Biochemist: This site on the tRNA threonylcarbamoyladenosine biosynthesis protein TsaE, from a Clostridiaceae bacterium, mixes strand backbone, greasy side chains and charged groups. How does a 79-residue minibinder satisfy such varied chemistry?

The target is: MNQDPLKVLCPVSESPEATERIGRSLGSLLMPGDIVLLDGDLGAGKTVLTRGIASGLGLKPDVASPTYTLVFEHEAEGRGTDLFHFDVYRITGTEEFLSSGLDEYFERGGVCVIEWGTKVEEALPVEPIRAWLKGTGAERTICLRFPAGDEMRLARFRELLTNQPGIRL

The starting binder is: KKYKAVFMNKFPGAKQIPESSYDKEGNVEIDIKVFRNSEGDVNVVFHMEADAKSEEEFLELQEKYYEKMEKETKEALKR

Predicted complex (target, then binder):
């Protein structure tokens, strides 16, 4: 796979609070119709990052990671952007995702954040923002790749993360 | 506040497929879709909405209905 290093940013988060701040910075740049795929090992911080994203969208980010939930809808009150938070760990792939009717959320005009989302990549109507989370203990490396042509948003994201405590670029 | 979530139960090796349905019990509404995947598992997908005082309260309701539906579906599939 040919990776353009100018399209990938890999901040290192020193704490769960820093992970949440990375998520908030990303969420502040998201627009209705965007899709974010989150991948990484269990416990890598995908749900903490999602809570940050919800905050950046103007939502209350009080979200647990319930064992059974496939999609949790976080509808904005007033001026905000809806967040549809998927955890597709229990979904086997694109066929099951589509048969379950989960693709209806792509038409709802909010932001979709999909934990374990590489498994269902073929169901997506647009190129997603991709995130890979790696690490154990307190630190996480969180690599993000924006869609082709999205260089201005990547540059703005880099700017938001510059000189934040607990975040190393 | 009204909360909405989707959850799913899988039943490998089930011989019967329960019918899709819709339930309303007090402030809880559940749309139930049932299908068989390519592996032969029966999937039961629940679209749940309810008014609750908090997200935590809603998740407690979801767990209650998940367990109820799992138990009832297992009993039905044994018949």

Structural biologist: Every structure and outcome here is a computed prediction, untested by experiment. The binder's first strand pairs with the target strand running from Leu70 to His74. Its helix lies against the target's Phe72 and the preceding loop, while its third and fourth strands reach the target helix carrying Glu96. Each design is compared with its parent, the best binder up to that point.

Biochemist: What comes of changing histidine 47 to arginine, on the binder's fourth strand?

Structural biologist: It is predicted to be neutral, so the parent stays. His47 only grazes the target's Ser100, Glu104 and Tyr105, whereas arginine forms a salt bridge with Glu104. Elsewhere, the binder's Lys1 loses its bridge to the target's Glu77, which may offset the gain.

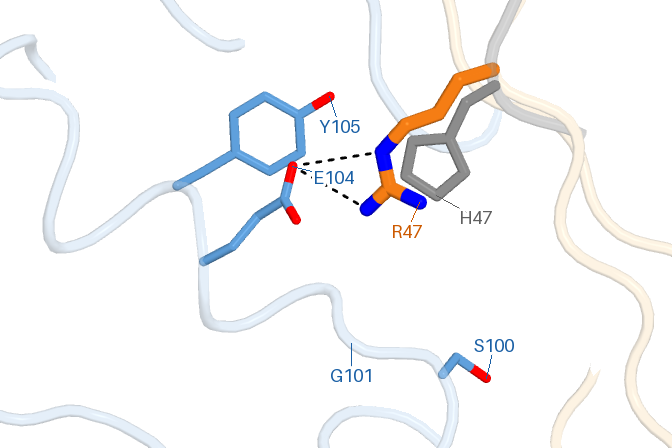
Histidine 47 to arginine, with the old side chain gray, the new one orange, and target Ser100, Gly101, Glu104 and Tyr105 blue. Dashes in these pictures mark polar contacts in a single prediction; the text follows the consensus of the predictions, so the two can differ.

Biochemist: And asparagine 37 to lysine, on the third strand?

Structural biologist: The design is level with the parent by the score and is set aside. A hydrogen bond to the target's Glu96 becomes a salt bridge with some packing. Either polar arrangement seems to serve.

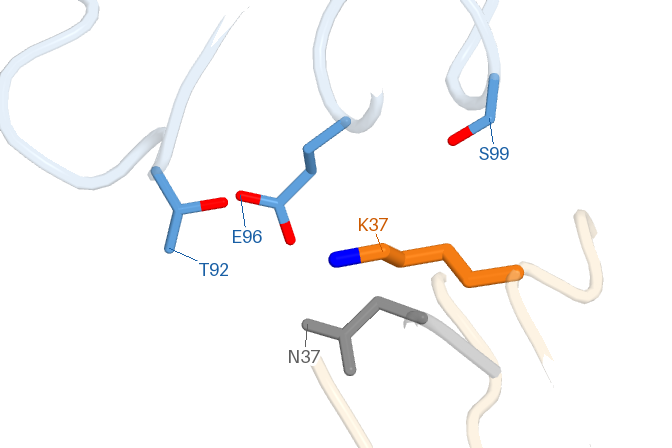
Asparagine 37 to lysine, with target Thr92, Glu96 and Ser99.

Biochemist: What about asparagine 43 to valine, on the fourth strand?

Structural biologist: That is computed to be favorable, and the design becomes the parent. Asn43 hydrogen bonds to the target's Glu96, which valine hardly reaches, so the contacts don't explain the gain. Valine's branched side chain generally suits strands and might steady the binder's sheet.

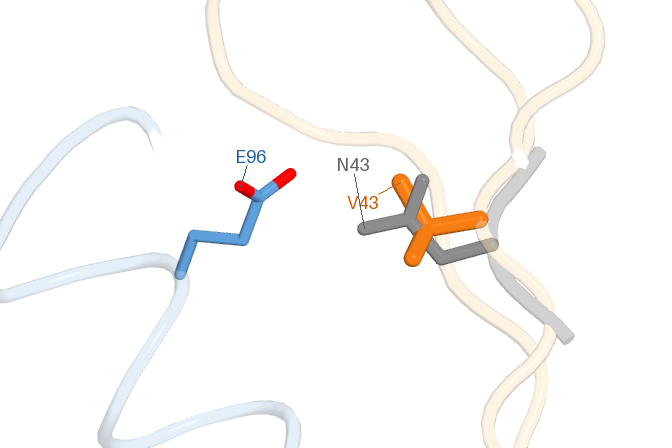
Asparagine 43 to valine, beside target Glu96.

Biochemist: How does lysine 10 to arginine fare, on the first strand?

Structural biologist: The predicted effect is negligible, and lysine stays. Both residues hydrogen bond to the backbone of the target's Arg90 and form a salt bridge with its Glu96, so the two cations appear to do the same job.

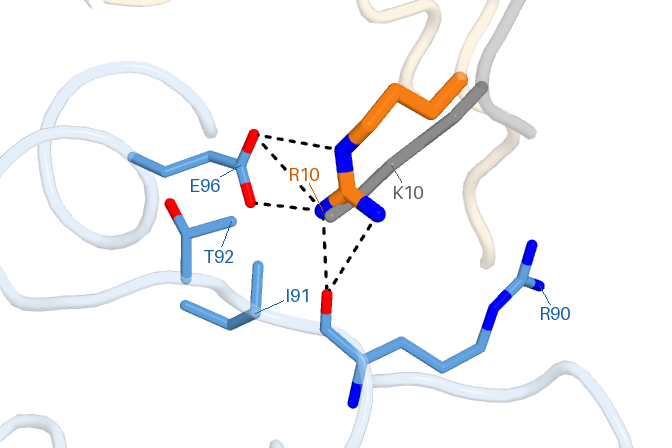
Lysine 10 to arginine, with target Arg90, Ile91, Thr92 and Glu96.

Biochemist: And lysine 4 to arginine, on that same strand?

Structural biologist: It is predicted to be neutral and is not kept. Backbone pairing and packing with the target's Glu73 persist. Arginine adds a salt bridge to the target's Glu75 but, like lysine, sits near its positive Arg108. The binder's Asn37 also loses its hydrogen bond to target Glu96.

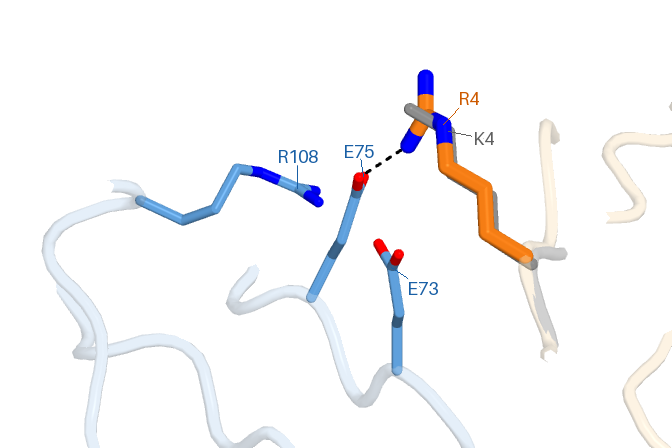
Lysine 4 to arginine, among target Glu73, Glu75 and Arg108.

Biochemist: In the binder's helix, what does leucine 59 to phenylalanine do?

Structural biologist: This design is expected to be a stronger binder and takes over as parent, carrying Val43 along. Leucine rests against the target's Pro66 and Phe72. Phenylalanine keeps those contacts and extends over Val63, Ala64 and Ser65. The broad ring probably fills the space beside this target loop more completely.

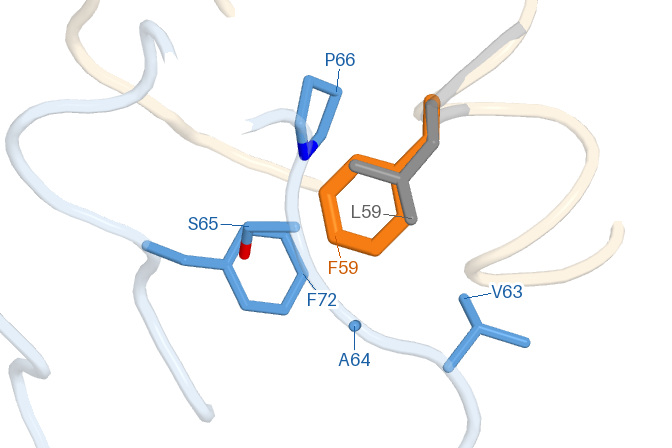
Leucine 59 to phenylalanine, with target Val63 through Pro66 and Phe72.

Biochemist: What about tyrosine 3 to phenylalanine, on the first strand?

Structural biologist: The score is essentially unchanged, so tyrosine remains. Either ring lies against the target's Phe72, suggesting that the hydroxyl contributes little.

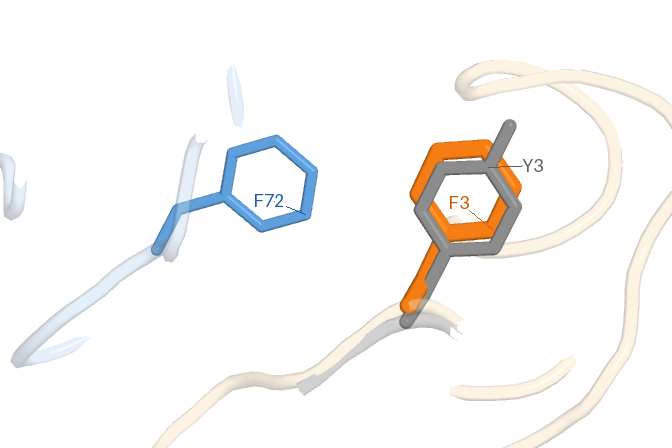
Tyrosine 3 to phenylalanine, beside target Phe72.

Biochemist: Further along that strand, how does valine 6 to glutamine do?

Structural biologist: It is predicted to be deleterious, and valine is retained. Valine nestles among the target's Leu70, Val71, Leu102 and Tyr105. Glutamine preserves the backbone pairing and adds a hydrogen bond to Tyr105, but gives up the packing against the leucines. A polar amide is probably a poor match for this greasy patch.

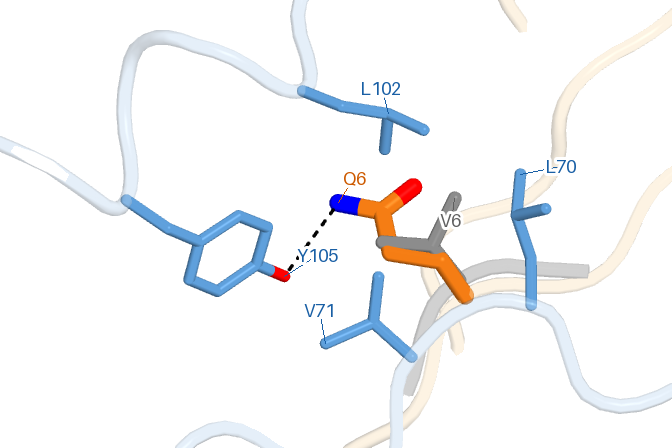
Valine 6 to glutamine, with target Leu70, Val71, Leu102 and Tyr105.

Biochemist: And phenylalanine 58 to methionine, in the helix?

Structural biologist: That design is inferior by the score and is dropped. Both side chains contact the target's Phe72, but a flexible thioether may fit against it less well than a rigid aromatic ring. The binder's Gln62 also loses its packing against target Tyr68.

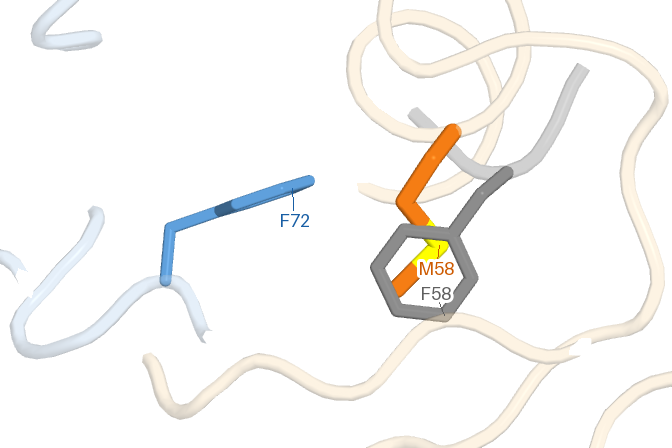
Phenylalanine 58 to methionine, beside target Phe72.

Biochemist: What does histidine 47 to arginine do in the current parent, with Val43 and Phe59 present?

Structural biologist: It is computed to be neutral here too, and histidine stays. His47 now hydrogen bonds to the backbone of the target's Ser100, and arginine reaches the backbone of Gly101 as well. Extra polar contacts from this position seem to buy little.

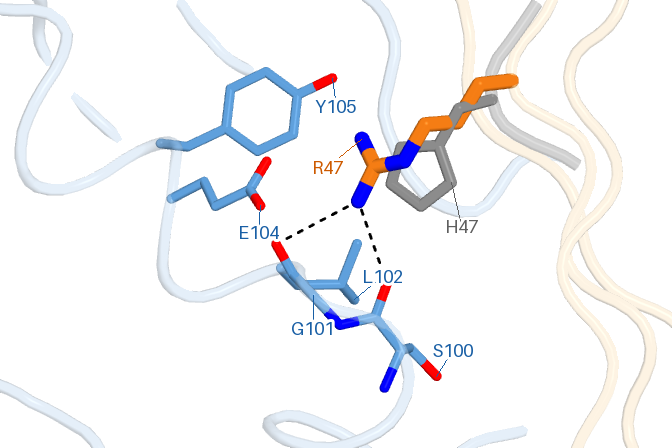
Histidine 47 to arginine, with target Ser100, Gly101, Leu102, Glu104 and Tyr105.

Biochemist: And lysine 4 to arginine in this parent?

Structural biologist: No real change is predicted, so lysine stays. Both residues pair with the target's Glu73 and sit near its Arg108, and this time arginine makes no bridge to Glu75. Backbone hydrogen bonding is available with either side chain, which may explain the tie.

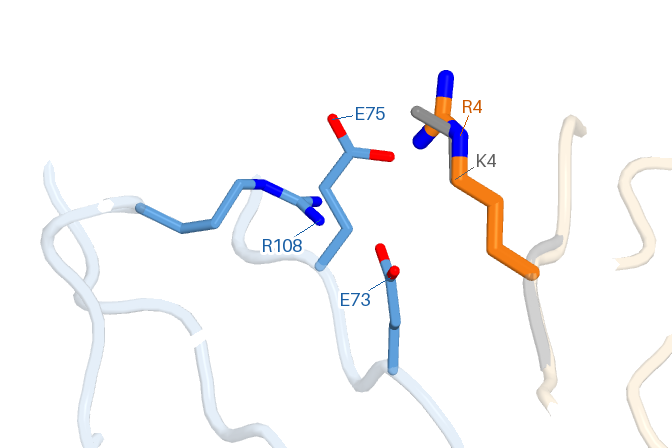
Lysine 4 to arginine, with target Glu73, Glu75 and Arg108.

Biochemist: How about phenylalanine 58 to histidine?

Structural biologist: The predicted effect is strongly negative, and the parent stands. Histidine still lies against the target's Phe72, so the contacts alone don't account for so large a drop. Its ring is smaller and more polar, and presumably costs more to withdraw from water.

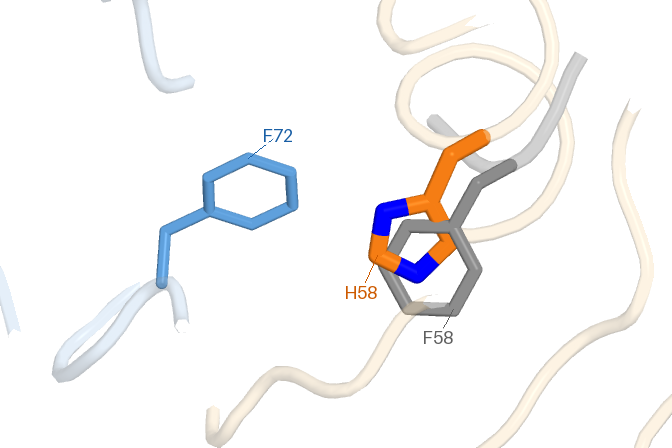
Phenylalanine 58 to histidine, beside target Phe72.

Biochemist: What happens with glutamate 56 to tyrosine, also in the helix?

Structural biologist: The substitution is predicted to be neutral and is left behind. Glutamate and tyrosine each merely brush the target's Val63, so the position is probably too peripheral for a ring to help.

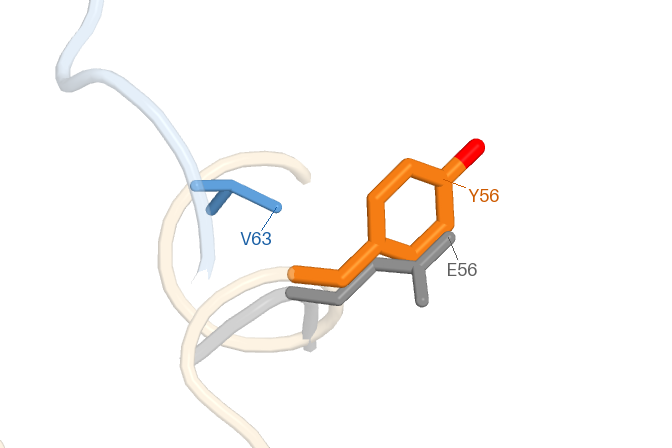
Glutamate 56 to tyrosine, near target Val63.

Biochemist: And phenylalanine 59 to alanine?

Structural biologist: That is expected to be a weaker binder, so Phe59 stays. Alanine holds on to the target's Pro66 but no longer reaches Val63, Ala64, Ser65 or Phe72. Together with the leucine comparison, this suggests that the position rewards a side chain big enough to span the loop and Phe72.

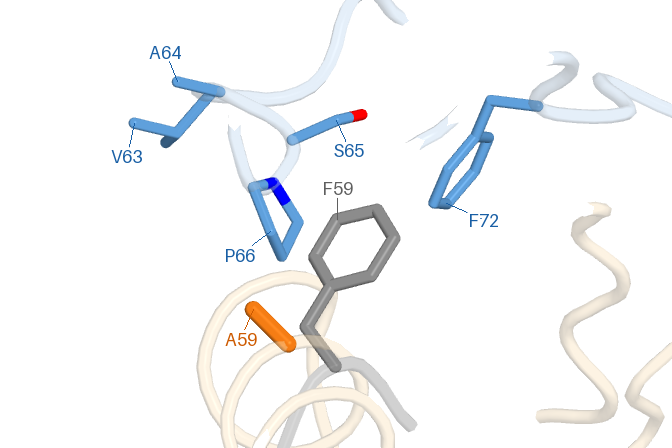
Phenylalanine 59 to alanine, with target Val63 through Pro66 and Phe72.

Biochemist: What does phenylalanine 58 to lysine give?

Structural biologist: It is computed to be highly unfavorable and is discarded. Where phenylalanine sits against the target's Phe72, lysine scarcely meets that residue or Glu73. The binder's Tyr3 and Glu55 also lose their packing against Phe72, and its Lys4 loses backbone pairing with Glu73. A charge in this aromatic cluster seems to unsettle the neighboring interface.

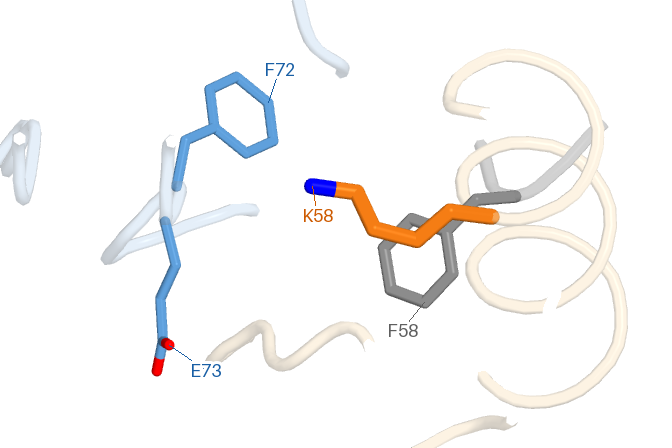
Phenylalanine 58 to lysine, with target Phe72 and Glu73.

Biochemist: And glutamate 55 to lysine, in the same helix?

Structural biologist: It is about equal by the score, and glutamate is kept. Both residues touch the target's Phe72 and hydrogen bond to the backbone of its Asp62. Lysine gains a salt bridge to Asp62 but loses a hydrogen bond to the Val63 backbone, and the binder's Glu56 ends up near the like-charged Asp62. These changes may cancel.

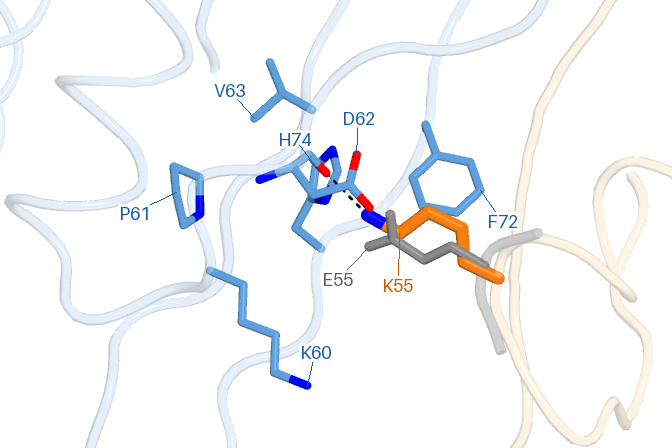
Glutamate 55 to lysine, with target Asp62, Val63, Phe72 and His74.

Biochemist: Which design comes out best overall?

Structural biologist: The one combining asparagine 43 to valine with leucine 59 to phenylalanine. It is superior to the start by the score, and its interface is predicted with confidence.

Its sequence is: KKYKAVFMNKFPGAKQIPESSYDKEGNVEIDIKVFRNSEGDVVVVFHMEADAKSEEEFFELQEKYYEKMEKETKEALKR

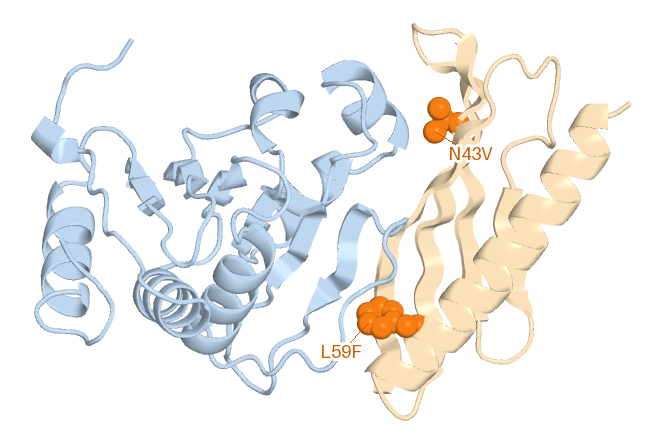
The final complex, with the target pale blue, the binder pale orange, and the substituted Val43 and Phe59 side chains as orange spheres.

Biochemist: So what does this target want from a binder?

Structural biologist: The predictions favor a paired strand flanked by nonpolar packing. The binder's Lys4, Val6 and Met8 supply the backbone pairing, with hydrophobic Val6 fitting the target patch around Leu70 and Tyr105. Aromatic rings at binder positions 3, 58 and 59 gather around the target's Phe72. Position 3 accepts tyrosine or phenylalanine, while 58 and 59 do best with phenylalanine among the residues tried. The binder's Phe7 and Tyr66 cover target Tyr68, and its Phe35 meets the target helix, though no substitution tests them.

Near the target's Glu96, the predictions prefer valine to asparagine at binder position 43, and accept either cation at 10. They give no clear reward for added salt bridges from positions 4, 37, 47 or 55. What they advise against is trading Val6's packing for a hydrogen bond, shrinking Phe59, or replacing Phe58, above all with something polar or charged.